# Fitting a nanobody to a phage XkdN-like protein

Oily side chains and negative charges sit side by side on the helices of this phage XkdN-like protein from Eubacteriales. A binder has to cover the former without cutting the latter off from water or a polar partner.

Target sequence: MKKATFKDLIAKKKQKEESLHKFKEIEVKSIGKSLIFKKPSDEVMLSVMDDIGTTADTRTITTAYKKLIYRTCETLQDGELQKELEIKDPYDTVDAIFDLSEILTIGEELFEFSGIANVGEEIKNS

Starting nanobody (VHH): QVQLQESGGGLVQAGGSLRLSCKASGIVLDIRLMTWYRQAPGKERELVALIFRSGTNYTVDSVKGRFTISRDNVQNTVYLEMNNLKPEDTAVYYCNALDYATVEVYWGQGTQVTVSS

Structure prediction before any mutation:
Amino acid sequence: MKKATFKDLIAKKKQKEESLHKFKEIEVKSIGKSLIFKKPSDEVMLSVMDDIGTTADTRTITTAYKKLIYRTCETLQDGELQKELEIKDPYDTVDAIFDLSEILTIGEELFEFSGIANVGEEIKNS
Amino acid sequence: QVQLQESGGGLVQAGGSLRLSCKASGIVLDIRLMTWYRQAPGKERELVALIFRSGTNYTVDSVKGRFTISRDNVQNTVYLEMNNLKPEDTAVYYCNALDYATVEVYWGQGTQVTVSS
């Protein structure tokens, strides 16, 4: 007699949850569409933190977030897209598509999605 | 234009604690990211901890478990609680803020932390 065990159902739930935790869909208002981002790898986050860790001027922080956005979104990494947009430096793909405010807000969201950050206690929830 | 003012530094013995504060004043539009950096003599400035307006935060491995960053969004103030201080924590600590509306980065003038013996 073959029947789904409690263990089988738990395993299926865990597999489904892992898939949801690997990708995030984010609306990009400047293009009126959503893009799919994968969870940033440890390697990507270390590179981003190195950029933030040495210099914190406007250019450096924006560049770190553009790297984060670019490295996590395969749609932006498409060679035909970059060719049609006449992109020479791959990270300029982000500038061509995203507003500066979107770079900051989406970069922050991806930073949080990475799981490298601790969930802080917001004192002002009273 | 925002001004950042650090306070709370000083001389402390190893194993001791300090609480740093950094208050943002002036025309504050959308400061979402606040960061603590430190610079020891003869070394490059390095990231210590950062915090978003939501309270989500990150601390570097070398101080994880000893330092805690927090913020008060009403007063536009960020804090760094430093516990179990070690001589290698000796540095000038700088507060940094990014305003998302203007894409402006502001720095404080720094506060000295010295951990002896």

The structures and binding effects described here, however plausible, are predictions rather than measurements. Numbering runs sequentially along each chain, not by an antibody scheme. Each candidate carried one substitution in the binder and was compared with the parent sequence, the best design up to that point. Only predicted improvements were carried forward.

## CDR2 and the target's helical face

The first candidate, Tyr58Arg, replaced a CDR2 ring that rested against target Met49 and Ile116. The takeaway was that predicted binding deteriorated. No reliable bound arrangement emerged, perhaps because a flexible, charged chain fitted this oily patch less readily.

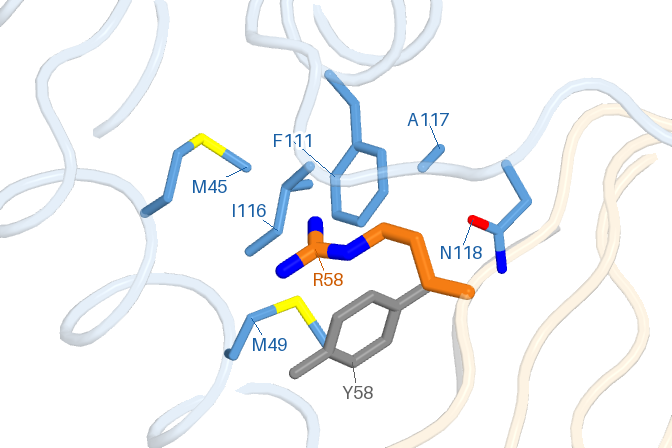
Tyr58Arg overlaid on the parent's pose near target Met49, Phe111 and Ile116, with the old side chain gray, the new one orange and target residues blue. In every panel, a dashed line is a polar contact in that particular model; only those that persist from model to model count as bonds in the text.

Arg53Leu changed a CDR2 residue that only grazed target Glu122. The model expected binding to rise, and this became the parent sequence. The leucine merely brushed target Glu108, while binder Asn96 gained a hydrogen bond to the backbone of target Ala56. The leucine's own contacts did not explain the gain.

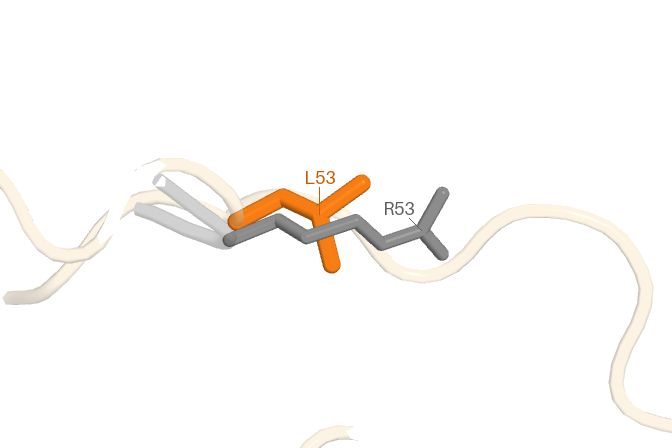
Arg53Leu, with no target residue close enough to be drawn.

Tyr58Asn shortened the side chain lying against target Met49, Ile116 and Ala117. Think of it as a predicted downgrade to binding. Of those partners, asparagine kept only Met49, and binder Leu47 and Asn96 lost hydrogen bonds to the target backbone. The small amide probably could not span the patch.

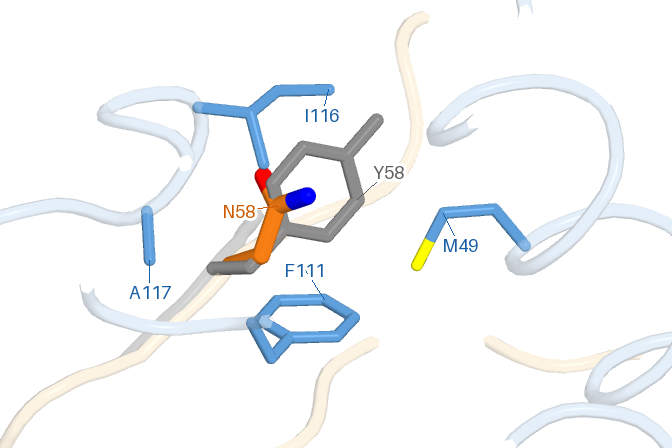
Tyr58Asn beside target Met49, Phe111, Ile116 and Ala117.

Asn57Leu altered a CDR2 residue that hydrogen-bonded to target Asn118, both backbone to backbone and through its side chain. It was flagged as a possible no-op for affinity. Leucine kept the backbone bond and leaned against target Asn118 and Glu121, suggesting that the amide was dispensable.

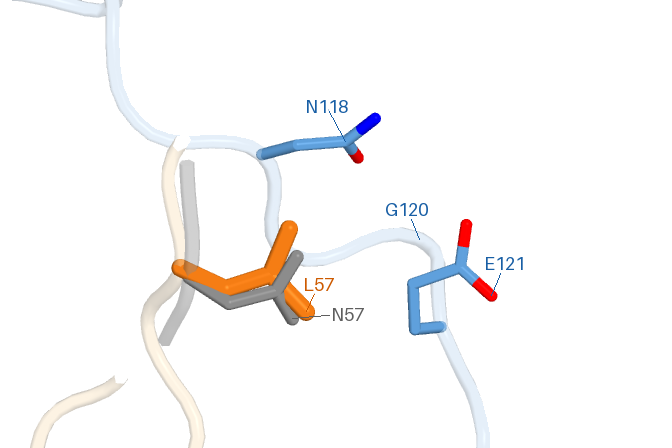
Asn57Leu beside target Asn118, Gly120 and Glu121.

## CDR3 and CDR2 across the hydrophobic surface

Val105Leu lengthened a CDR3 side chain touching target Asp57 and Thr58. With it in place, predicted binding improved, and the candidate became the parent sequence. Leucine contacted target Ala56, Asp57 and Ile61. The extra hydrophobic reach apparently outweighed the loss of hydrogen bonds from binder Asn96 and Val103.

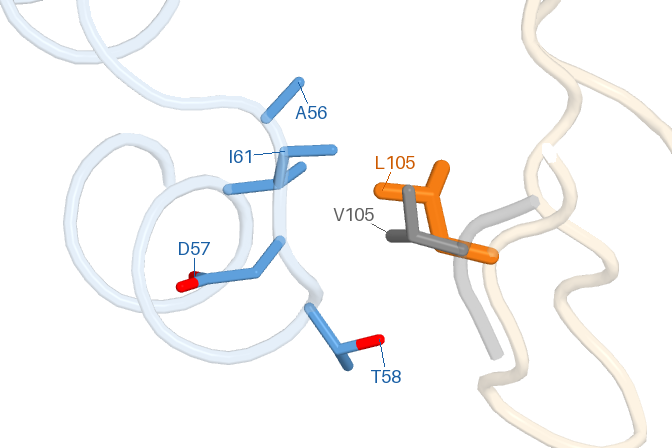
Val105Leu among target Ala56, Asp57, Thr58 and Ile61.

Tyr58Arg was tried on this new parent, where the tyrosine covered target Met49, Ile116 and Ala117. The takeaway was a sharp deterioration in predicted binding. The complex could not be placed with confidence, so arginine seemed a poor stand-in for the ring in this background.

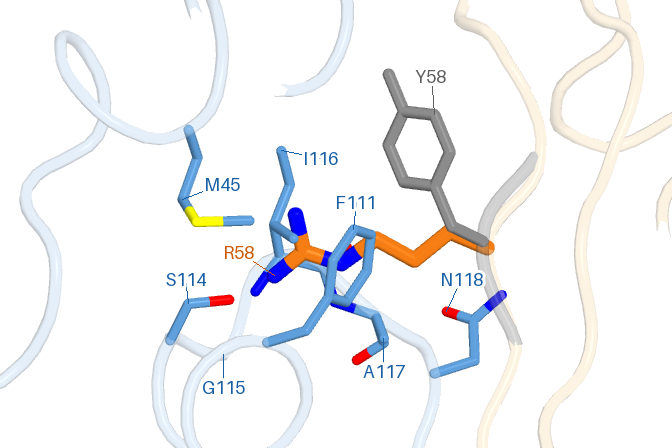
Tyr58Arg overlaid on the parent's pose near target Phe111, Ile116 and Ala117.

Phe52Ile swapped out a CDR2 ring nestled against target Glu108, Phe111 and Glu112. The model expected binding to hold. Isoleucine retained those partners, although binder Asn57 and Tyr100 lost hydrogen bonds and binder Leu33 and Leu50 gained hydrophobic contacts. Nonpolar bulk seemed to matter more than aromaticity.

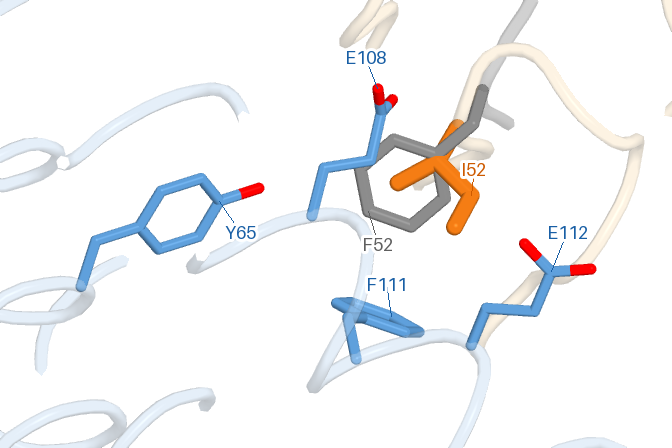
Phe52Ile beside target Tyr65, Glu108, Phe111 and Glu112.

Thr59Phe put a ring at a CDR2 position with no consistent target contact. In the prediction, it amounted to a neutral substitution. Phenylalanine only skimmed target Asn118, probably burying too little surface to matter.

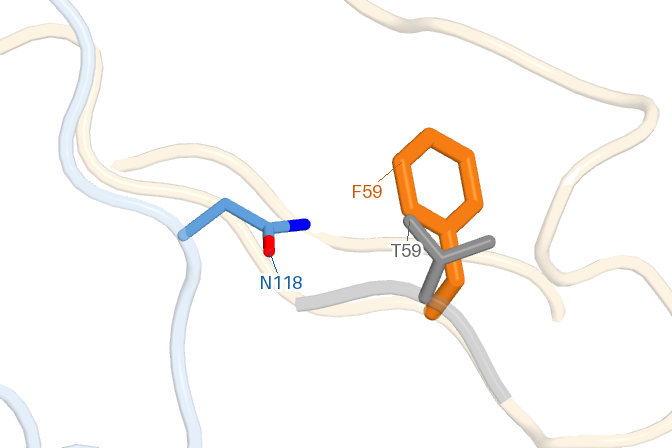
Thr59Phe near target Asn118.

Leu105Trp enlarged the CDR3 residue lodged against target Ala56, Asp57 and Ile61. It drew a flag for a possible large affinity loss. Tryptophan lay against target Thr58 and Ile61 instead, and binder Tyr100 lost its hydrogen bond to target Tyr65. The rigid indole may have been too bulky, nudging CDR3 out of place.

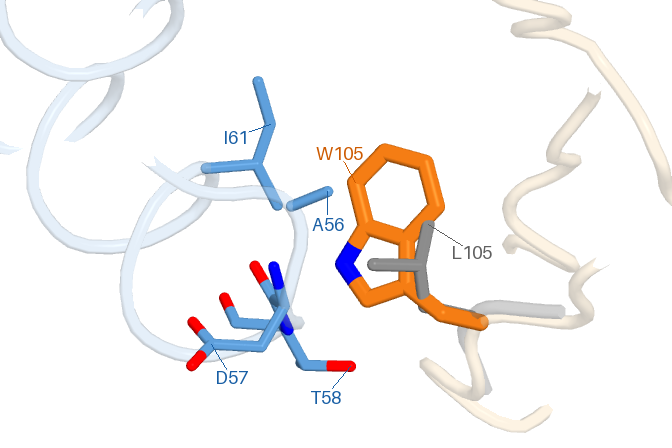
Leu105Trp among target Ala56, Asp57, Thr58 and Ile61.

Tyr58Asp placed an acid where the ring met target Met49, Ile116 and Ala117. Once it was introduced, modelled binding declined. Aspartate reached only Met49, and the backbone bond between binder Asn57 and target Asn118 disappeared, along with some CDR3 packing. Like asparagine, it was probably too short and polar.

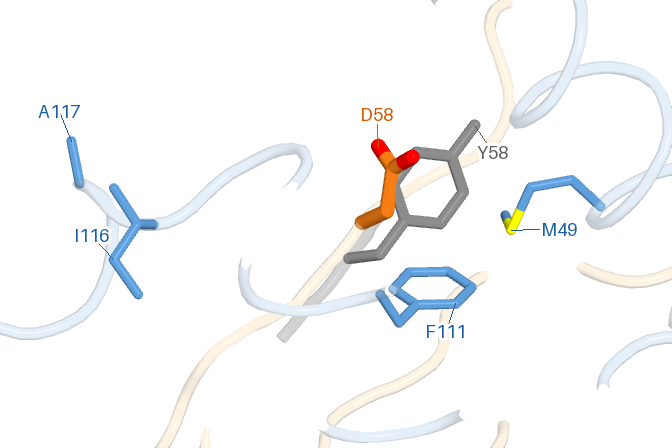
Tyr58Asp beside target Met49, Phe111, Ile116 and Ala117.

## Around the target's glutamates

Arg32Lys changed a CDR1 residue that formed a salt bridge with target Glu108. The takeaway was that predicted binding deteriorated steeply. Lysine held no lasting contact, and binder Leu98 and Tyr100 lost interactions too. Charge alone was apparently insufficient: arginine's longer reach and broad guanidinium group may have secured both the bridge and the neighboring CDR3.

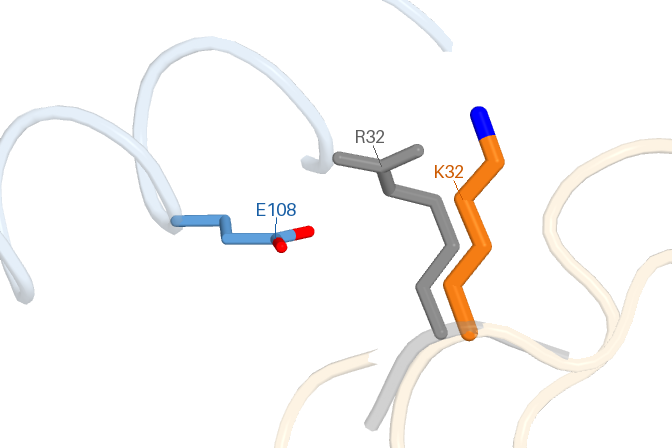
Arg32Lys near target Glu108.

Gly55Asn added a side chain where CDR2 passed lightly by target Asn118, Glu121 and Ile123. The model expected binding to stay about level. Asparagine made only glancing contact with target Asn118 and Gly120, suggesting spare room at this edge.

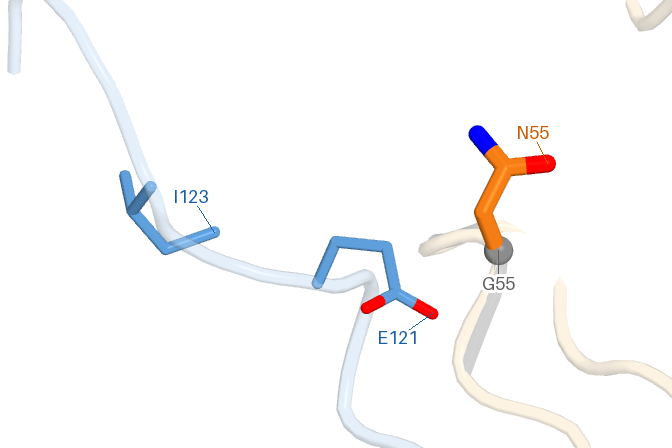
Gly55Asn near target Glu121 and Ile123.

Phe52Glu replaced the ring set against target Glu108, Phe111 and Glu112. Think of this one as a major predicted downgrade. No dependable pose was found. Unlike isoleucine, glutamate would bring a negative charge between acidic neighbors while giving up hydrophobic cover for target Phe111.

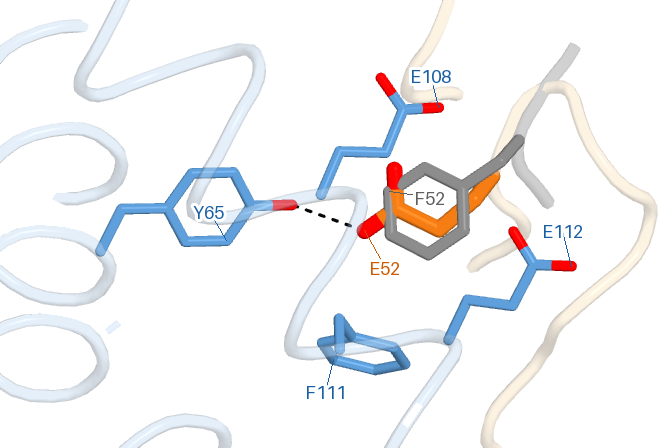
Phe52Glu beside target Tyr65, Glu108, Phe111 and Glu112.

## The surfaces near target Ile61 and Met49

Leu98Phe altered a CDR3 residue touching target Ile61 and Leu104. It was flagged as a possible affinity gain and became the parent sequence. Phenylalanine kept both partners and added target Thr58, while binder Leu105 let go of Ile61. The broader ring probably filled this hydrophobic space more completely.

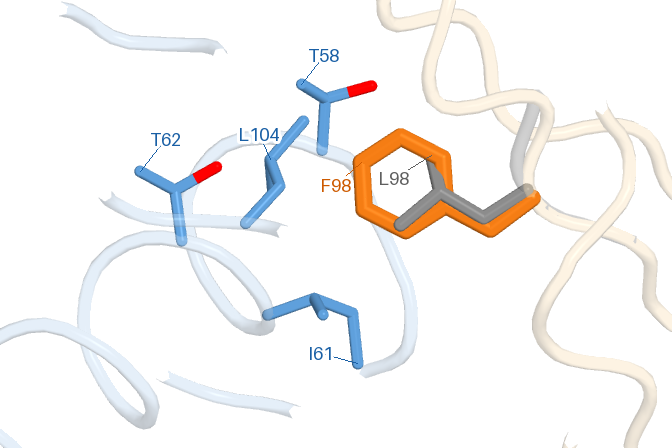
Leu98Phe among target Thr58, Ile61, Thr62 and Leu104.

Tyr58Arg came up again, with the tyrosine now against target Met49 and Ile116. When it entered this parent, predicted binding held steady. Arginine lay along target Met45, Met49 and Phe111 and hydrogen-bonded to target Ser114, though binder Asn57 lost its backbone bond to target Asn118. Its long chain could apparently supply packing that asparagine and aspartate could not. Binder Phe98, the only difference from the previous attempt, may have steadied the complex enough to allow this.

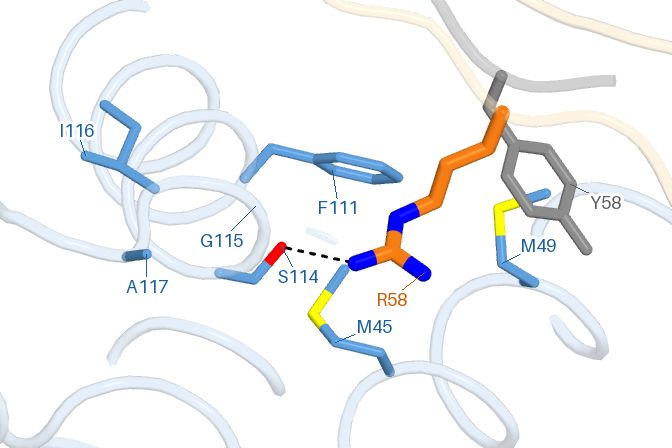
Tyr58Arg among target Met45, Met49, Phe111, Ser114 and Ile116.

Leu33Tyr enlarged a CDR1 residue in faint contact with target Ile61 and Tyr65. The takeaway was a large drop in predicted binding. No convincing complex emerged, so crowding by the bigger ring was only a guess at the cause.

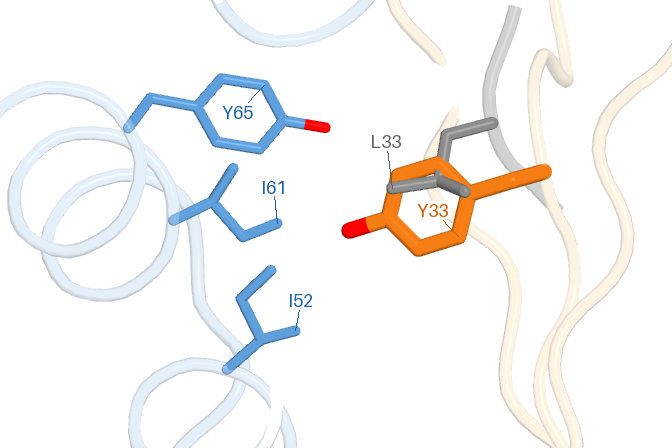
Leu33Tyr near target Ile52, Ile61 and Tyr65.

## What this target wants

The best design combined Arg53Leu, Val105Leu and Leu98Phe. It was predicted to bind far better than the starting nanobody, with a confidently modelled interface.

Final sequence: QVQLQESGGGLVQAGGSLRLSCKASGIVLDIRLMTWYRQAPGKERELVALIFLSGTNYTVDSVKGRFTISRDNVQNTVYLEMNNLKPEDTAVYYCNAFDYATVELYWGQGTQVTVSS

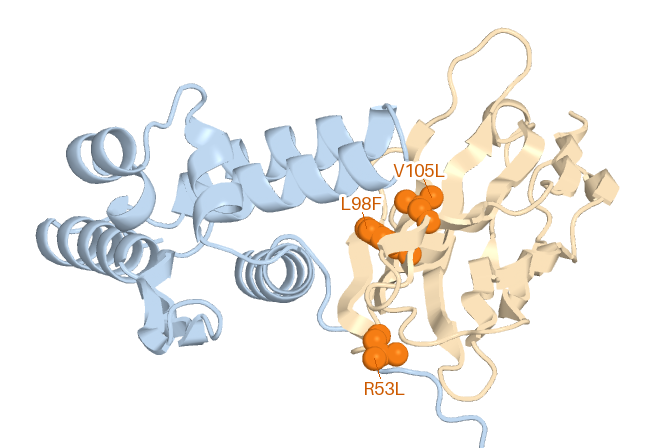
The final complex, with the target pale blue, the binder pale orange and side chains that differ from the start as orange spheres.

The predictions favored hydrophobic side chains sized to their sites. In the binder, that meant phenylalanine at 98 over target Ile61 and Leu104, leucine at 105 beside target Ala56, and phenylalanine or isoleucine at 52 against target Phe111. Tyrosine was the dependable choice at binder position 58, over target Met49 and Ile116, and leucine was preferred to arginine at 53.

Among polar contacts, they favored keeping binder Arg32 paired with target Glu108. The final model also had hydrogen bonds from binder Tyr100 to target Tyr65 and Glu108, from binder Ser54 to target Glu112, and from binder Tyr37 and Trp107 to the target backbone, though none of those binder residues was varied. Binder positions 55, 57 and 59 each tolerated the substitution tried.

The predictions argued against lysine at binder position 32, tyrosine at 33, glutamate at 52, tryptophan at 105 and short polar residues at 58, where even arginine was acceptable only alongside binder Phe98.